# Reading the interface between a minibinder and a NarL/FixJ response regulator

The target is a DNA-binding response regulator of the NarL/FixJ family from Dyadobacter, a type of protein that pairs a receiver domain with a helix-turn-helix domain. The site is mostly helical, with some adjoining loops, and presents a mixture of hydrophobic, acidic and basic side chains.

Target sequence: MTRVLLLIKNDFFRLGITASILENVSDASIAETDSWENLQAALKKSYFDILVLDIKLSNLSNLNSFDSIRRIQPNIKILILGEENEKVWAIPYLKKGVDGICLKTVTKFEFQSALSTIIKGKKYIFDRIADFLLEGLMDQNLMTLLSTRESEILQFLLKGSRTAEIAKELKLAPSTISTMKFKIYRKMQVKNVVDLVNKVESY

The binder is an 82-residue minibinder that meets this site with its first two helices and the loop between them.

Starting design: DDETPEEEGRRERHDVARQVGLLLDRYQKDPGRLTLDRARKLLSIVRSLLQAHADAGDPADAPDVVMARAGEAWLEEWIAAQ

Structure prediction before any mutation:
Amino acid sequence: MTRVLLLIKNDFFRLGITASILENVSDASIAETDSWENLQAALKKSYFDILVLDIKLSNLSNLNSFDSIRRIQPNIKILILGEENEKVWAIPYLKKGVDGICLKTVTKFEFQSALSTIIKGKKYIFDRIADFLLEGLMDQNLMTLLSTRESEILQFLLKGSRTAEIAKELKLAPSTISTMKFKIYRKMQVKNVVDLVNKVESY
Amino acid sequence: DDETPEEEGRRERHDVARQVGLLLDRYQKDPGRLTLDRARKLLSIVRSLLQAHADAGDPADAPDVVMARAGEAWLEEWIAAQ
């Protein structure tokens, strides 16, 4: 019996995912949650084989939850359902060891194929994410080289936040933020925030 | 961020090696998704990674180097068979 835990806020989408899982894995046991708090409570109460997450990849505060998940159930397999326009943010999640990233726009068949791959203990990334990863490595100083903290700071820069605002939000010294901004600019091969925004948008 | 340049370089090489490993694993398990263009691009990246390890003086038996050399060989054989 495969035990699946969902974190999916939209109830209509959650019903569709539930049906797709049961069609492919007829003996699946599915538990549903709509918040990180309820997901962690469920993990502490019961064992699960697979976690399916509908989360915004561009919200890197979600990464904080993965350390908690791994402490509670170290071997749980994690499949993220993401948006194509957020594919630039996939790298930090891959570095956290998620087992698969699937686009929400894929067909039922492709979702079921990704799920079957994960159940067998293999990793799954869709061609578009694999292509993005390959092209990022070809450019040498792209998102693939940013640390998790640099990726978080990048998000604030793209929103137009100033150094002092970022320092306040992350509880770091402004000088630390300034140093990391220069590292981001160097790694992304840009000279300023305007060029940074243009480059990230071109992905 | 008190990382020395040498520590930063090592971490960055390891991050690249991990991503290369994910791509190699994907294409070795499902070669039908590999095109000649993708294979040549990935081979170029693998060779750059090997050069970066050599430039840093990393040992030839380091796990990331062993993985990258095996990947290079696999890609060269796959390309030659096309």

Every structure and binding outcome here comes from computation, and none has been measured. Each trial makes one mutation in the binder and compares the result with the working design, the best variant up to that point.

## Helix 2 and the hydrophobic patch

Trial 1 is K41I. In the starting design, K41 lies on helix 2 and rests against the target's L134 and M138. The mutation is predicted to reduce affinity. The variant has no reliable pose, so its contacts cannot tell us why. Isoleucine might seem a natural partner for leucine and methionine, but lysine also has a hydrocarbon stretch, and its longer, more flexible chain may reach them more easily.

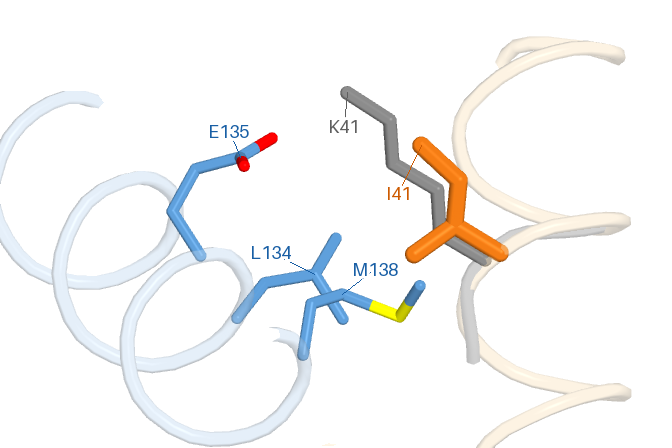
K41I overlaid on the earlier design's pose near target L134, E135 and M138, with the old side chain in gray, the new one in orange and target residues in blue. Here and below, any dashes link polar atoms that lie close in one sampled model; the text goes by what most predictions agree on, which may be fewer bonds.

Trial 2 moves one turn along the helix to make I45F, replacing an isoleucine that touches the target's L137 and M138. The calculation disfavors it. Again the binder cannot be placed with confidence, though one possibility is that a rigid aromatic ring needs more room than this spot offers.

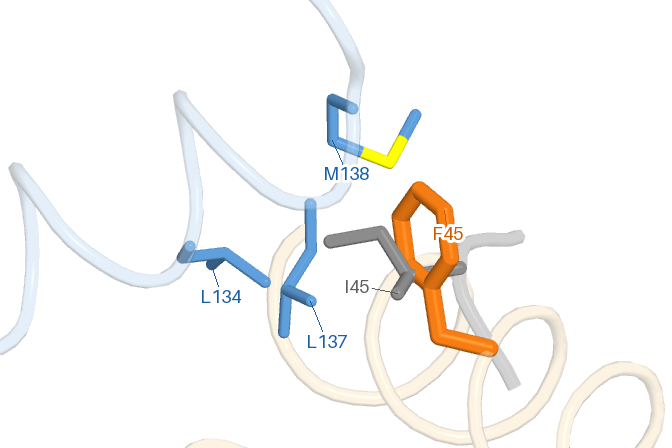
I45F beside target L134, L137 and M138.

## Along the face of helix 1

Trial 3, D15Y, changes an aspartate that lies against the target's K95 and forms a salt bridge with it. This variant is predicted to bind worse, and the starting design remains the working design. No trustworthy pose emerges, but tyrosine cannot supply the negative charge that paired with the lysine, which is a plausible cost.

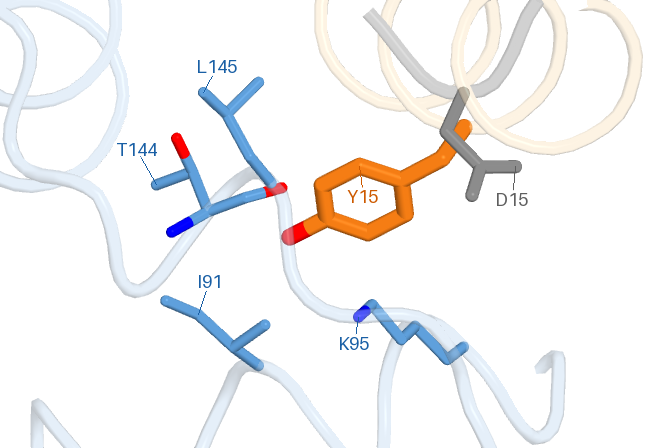
D15Y with target I91, K95, T144 and L145.

Trial 4 is Q19I, at a glutamine that sits against the target's L133 and L137. The mutation is expected to enhance affinity greatly, and it enters the working design. I19 touches the same leucines, so the likely gain is in chemistry: a hydrocarbon side chain replaces a polar amide whose hydrogen-bonding needs leucine side chains cannot meet. Earlier in the helix, the binder's R11 now touches target S147, and its E8 gains a salt bridge with target K187 while also approaching the like-charged E150.

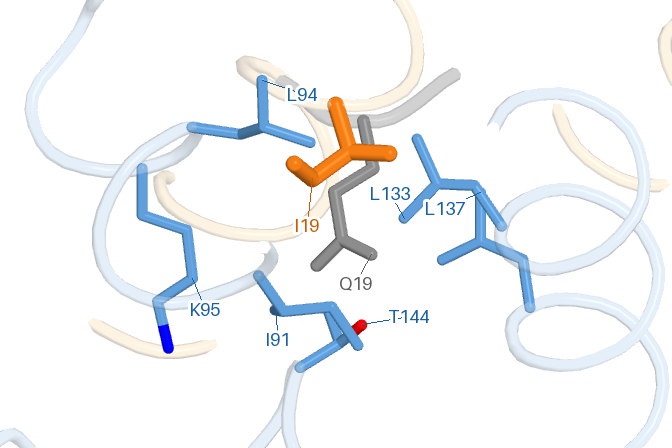
Q19I among target residues including L94, L133 and L137.

Trial 5 makes E12D. In the working design, E12 touches the target's L145 and forms a salt bridge with its K187. The shorter acid is predicted to be damaging. D12 keeps the salt bridge but loses the leucine, suggesting that glutamate's extra methylene provides useful reach and packing.

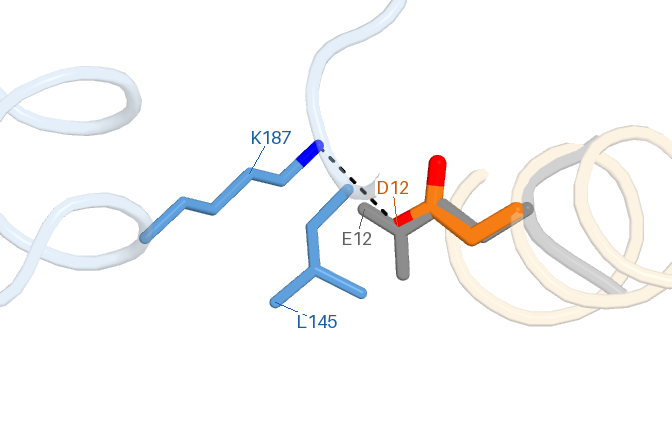
E12D next to target L145 and K187.

Trial 6 is L23Y, at a leucine that nestles against the target's A130, L133 and L134. The calculation strongly disfavors the tyrosine and gives no dependable pose. A large ring tipped with a hydroxyl may be both too bulky and too polar for this surface.

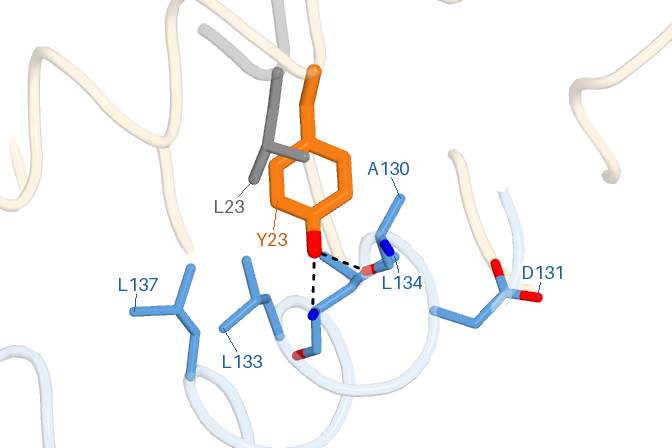
L23Y with target A130, D131, L133, L134 and L137.

Trial 7, L23W, offers tryptophan to the same target residues, A130, L133 and L134, in place of leucine. Predicted binding is far worse, and the arrangement of the complex is again uncertain. Tryptophan has plenty of hydrophobic surface, so size and shape probably matter here too.

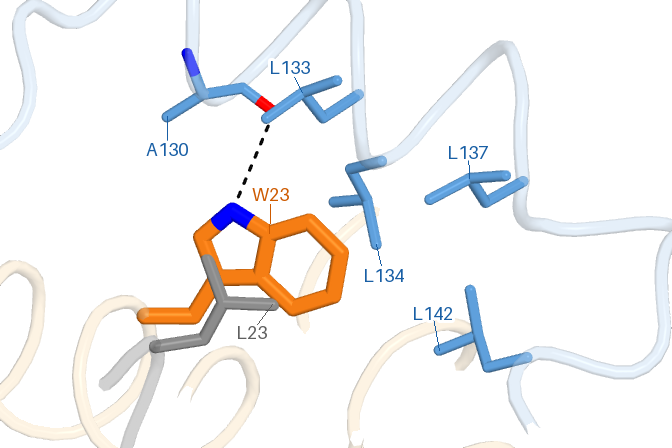
L23W with target A130, L133, L134, L137 and L142.

Trial 8 is L23E, which exchanges that same packed leucine for a charged side chain closer to its size. This is expected to reduce affinity sharply. E23 still touches the target's A130 and L134, but no longer L133. Elsewhere, the binder's R26 loses its hydrogen bond to the backbone of target I125, its R18 gains one to the backbone of target L94, and several salt bridges rearrange. The probable penalty is pressing a carboxylate against a nonpolar surface.

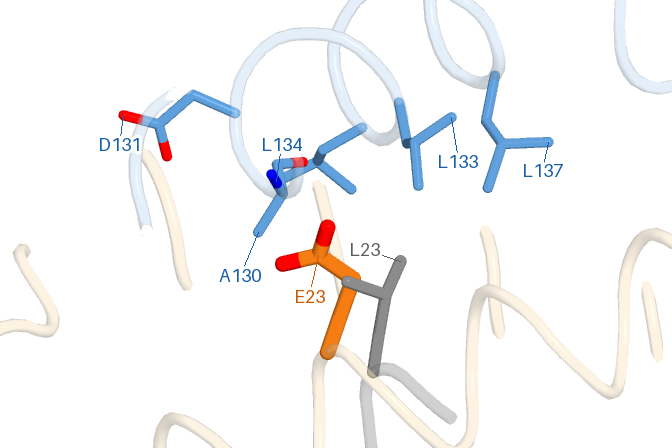
L23E with target A130, D131, L133, L134 and L137.

## The two ends of helix 1

Trial 9 reverses a charge with E8K. Near the start of helix 1, E8 forms salt bridges with the target's K183 and K187, but also lies close to its acidic E150. The lysine variant is predicted to bind worse. K8 finds no lasting partner, and the binder's R11 and E12 lose their packing against target S147 and L145. Attraction to the target's lysines apparently outweighs repulsion from its glutamate.

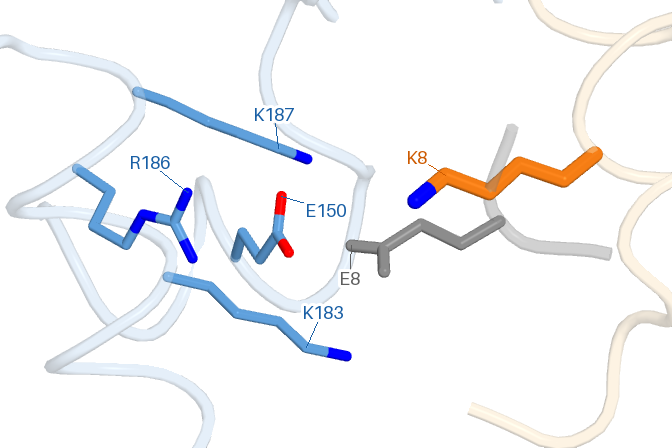
E8K near target E150, K183, R186 and K187.

Trial 10 is K29F, at the other end of the helix, where the binder's lysine leans on the target's K122. The calculation strongly favors it, making Q19I+K29F the working design. F29 lies against target T117, K120 and K122. The ring probably uses the hydrocarbon portions of those side chains, while also removing a positive charge from a basic neighborhood. Other packing shifts as well: the binder's R26 moves from target D127 and A130 to Y124, its R38 and S44 settle against target D127 and M138, and its L22 leaves target I125.

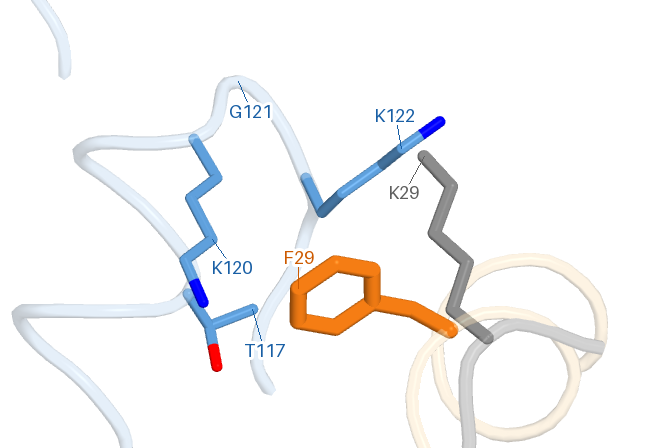
K29F beside target T117, K120, G121 and K122.

Trial 11 is E8Q, a neutral replacement of similar size for the glutamate that now pairs with the target's K187 and sits near its E150. Affinity is expected to fall. Q8 only grazes K187, and the binder's D25 loses a hydrogen bond to the backbone of target K123. Together with E8K, this points to the negative charge as the useful feature of position 8.

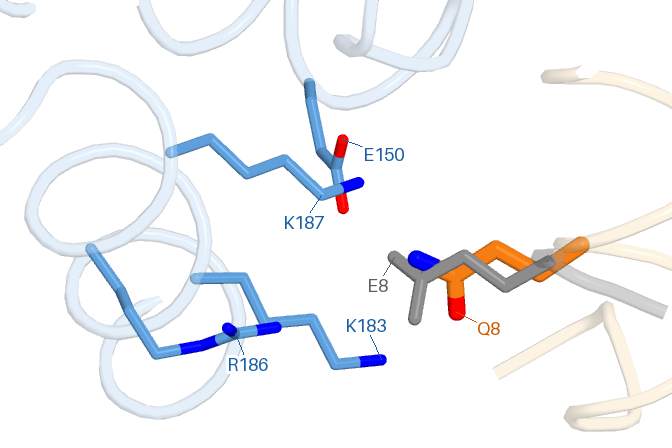
E8Q near target E150, K183, R186 and K187.

Trial 12 tries E12D in the design that now carries F29. As before, E12 contacts the target's L145 and pairs with its K187. The mutation is again disfavored by the calculation. This time D12 holds no stable contact with the target, and the binder's D25 and R26 lose contacts with target K123 and Y124. The result in both backgrounds suggests that this acid needs glutamate's length.

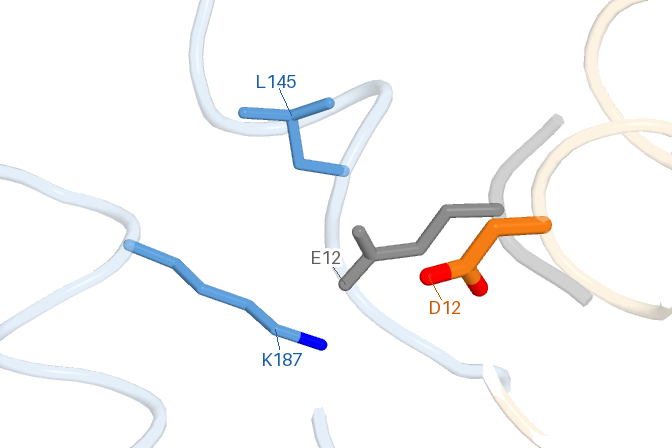
E12D with target L145 and K187.

## Packing from the middle to the end of helix 1

Trial 13, I19V, trims a carbon from an isoleucine that now touches the target's L94 and L133. The change is predicted to be tolerated, with binding about the same, so the working design keeps I19. V19 retains only L133, and the binder's R38 stops packing against target D127. A branched nonpolar side chain seems to matter more here than its exact length.

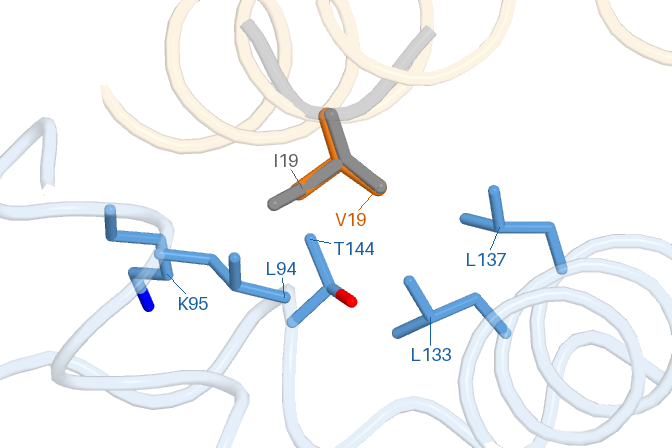
I19V among target L94, K95, L133, L137 and T144.

Trial 14 is L23D, putting a short acid where leucine meets the target's A130, L133 and L134. It is predicted to be severely damaging. D23 makes no persistent contact, and the binder shifts its pose. Its P5 and E6 now meet target R186 and its E12 pairs with target K95, while its D1 and R11 let go of target R149 and S147. Since both acids and both aromatics fare so poorly, position 23 appears to need nonpolar character and moderate size together.

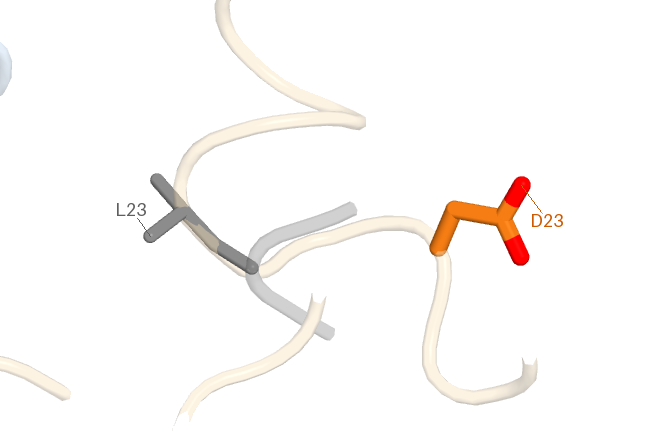
L23D, with the earlier binder overlaid on the variant's pose.

Trial 15 makes F29W, enlarging the ring that rests on the target's T117, K120 and K122. Predicted affinity is essentially unchanged, and F29 stays. W29 keeps those contacts and adds a hydrogen bond to T117, while the binder's R38 loses its packing against target D127. There seems to be room for either ring, and the extra hydrogen bond brings no evident net benefit.

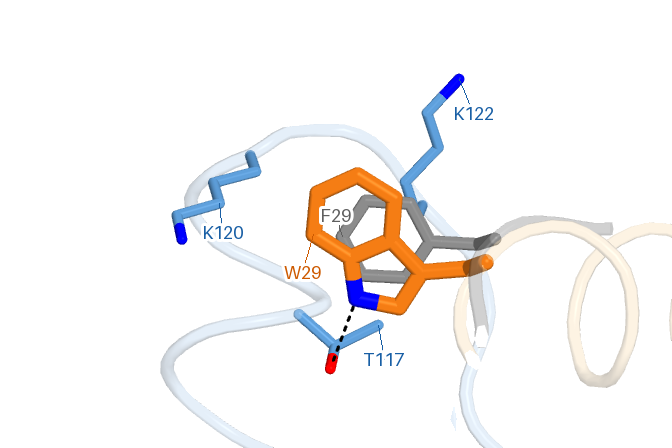
F29W beside target T117, K120 and K122.

## Arginines beside the target's backbone

Trial 16 is R26Q. This helix 1 arginine lies against the target's Y124, hydrogen bonds to the backbone of its I125 and forms a salt bridge with its D127. The mutation is predicted to be advantageous, and the working design becomes Q19I+R26Q+K29F.

Q26 gives up the salt bridge but keeps the backbone bond and packs against I125. The binder's R33 now reaches target Y124 and the I125 backbone, and its K41 gains contact with target L134, although its I19 and D25 lose contacts with target L133 and K123. One reading is that the smaller, neutral glutamine preserves the useful hydrogen bond while letting R33 settle in without a competing arginine.

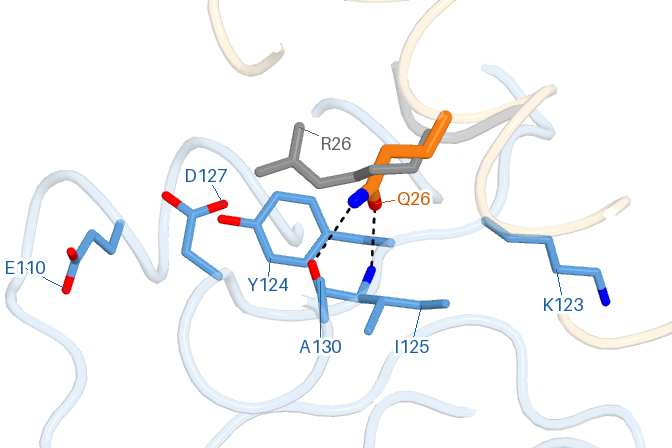
R26Q near target residues including Y124, I125 and D127.

Trial 17, R18S, shortens a helix 1 arginine that lies along the target's K95 and hydrogen bonds to its backbone. The calculation shows no real preference, so R18 is retained. S18 has no consistent contact with the target. The arginine's interactions may be worth only about as much as it costs to immobilize that long side chain and draw it out of water.

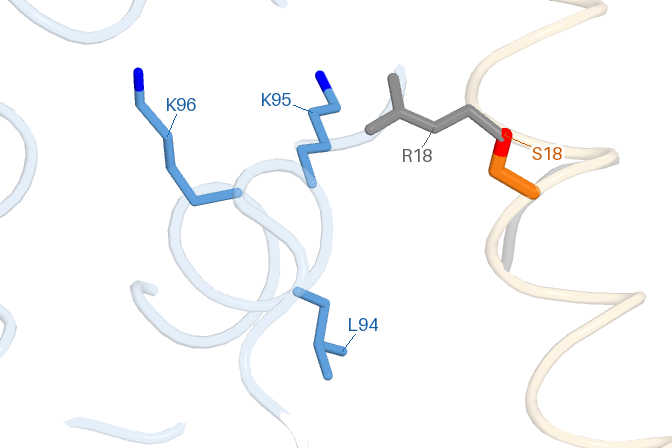
R18S with target L94, K95 and K96.

Trial 18 is R33E, in the loop after helix 1. R33 touches the target's Y124, hydrogen bonds to the backbone of its I125 and pairs with its D127. The variant is predicted to bind far worse. E33 loses all of these interactions and puts a negative charge near D127. The binder's R38 also stops packing against that aspartate, though its L22 regains target I125. Lost contacts and charge repulsion probably both contribute.

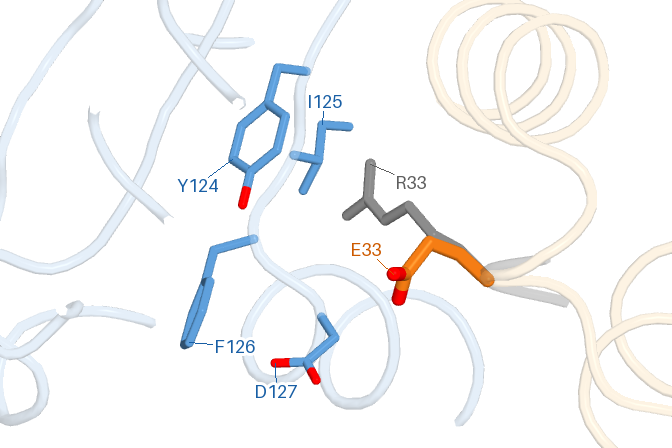
R33E beside target Y124, I125, F126 and D127.

## The whole interface

The best design of the series is Q19I+R26Q+K29F. It is predicted to bind far better than the starting design, and its interface is modelled with confidence.

Final design: DDETPEEEGRRERHDVARIVGLLLDQYQFDPGRLTLDRARKLLSIVRSLLQAHADAGDPADAPDVVMARAGEAWLEEWIAAQ

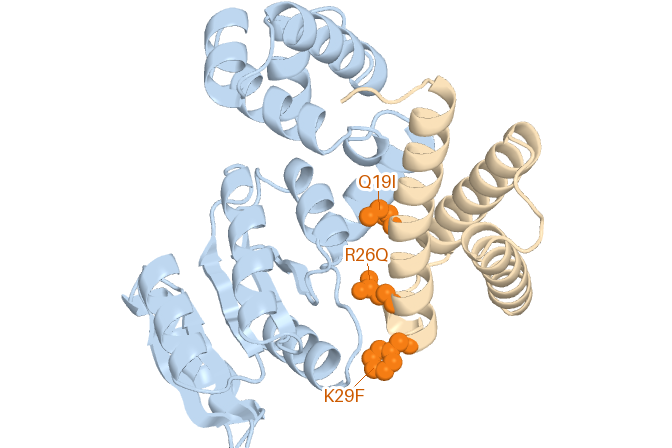
The final complex, with the target in pale blue, the binder in pale orange and the side chains of Q19I+R26Q+K29F as orange spheres.

The predictions favor an aliphatic center, with binder positions 19, 23, 42 and 45 covering the target surface around L94, A130, L134, L137 and M138. Position 19 takes isoleucine or valine in preference to glutamine, while position 23 strongly prefers leucine to every alternative tried. At the edge, position 29 suits an aromatic ring, either phenylalanine or tryptophan, laid against the target's T117, K120 and K122.

Around that center, the calculation favors acids at binder positions 8 and 12 facing target K187, with glutamate's reach at 12, and aspartate at 15 facing target K95. Glutamine at 26 and arginine at 33 engage the backbone of target I125, and that arginine also pairs with target D127. The binder's R18 appears dispensable despite its contacts.

The changes to avoid, according to these predictions, are above all acids or large aromatics at binder position 23 and a negative charge at 33. Smaller predicted penalties follow from phenylalanine at 45, isoleucine in place of K41, shortening E12, or giving up the acids at 8 and 15.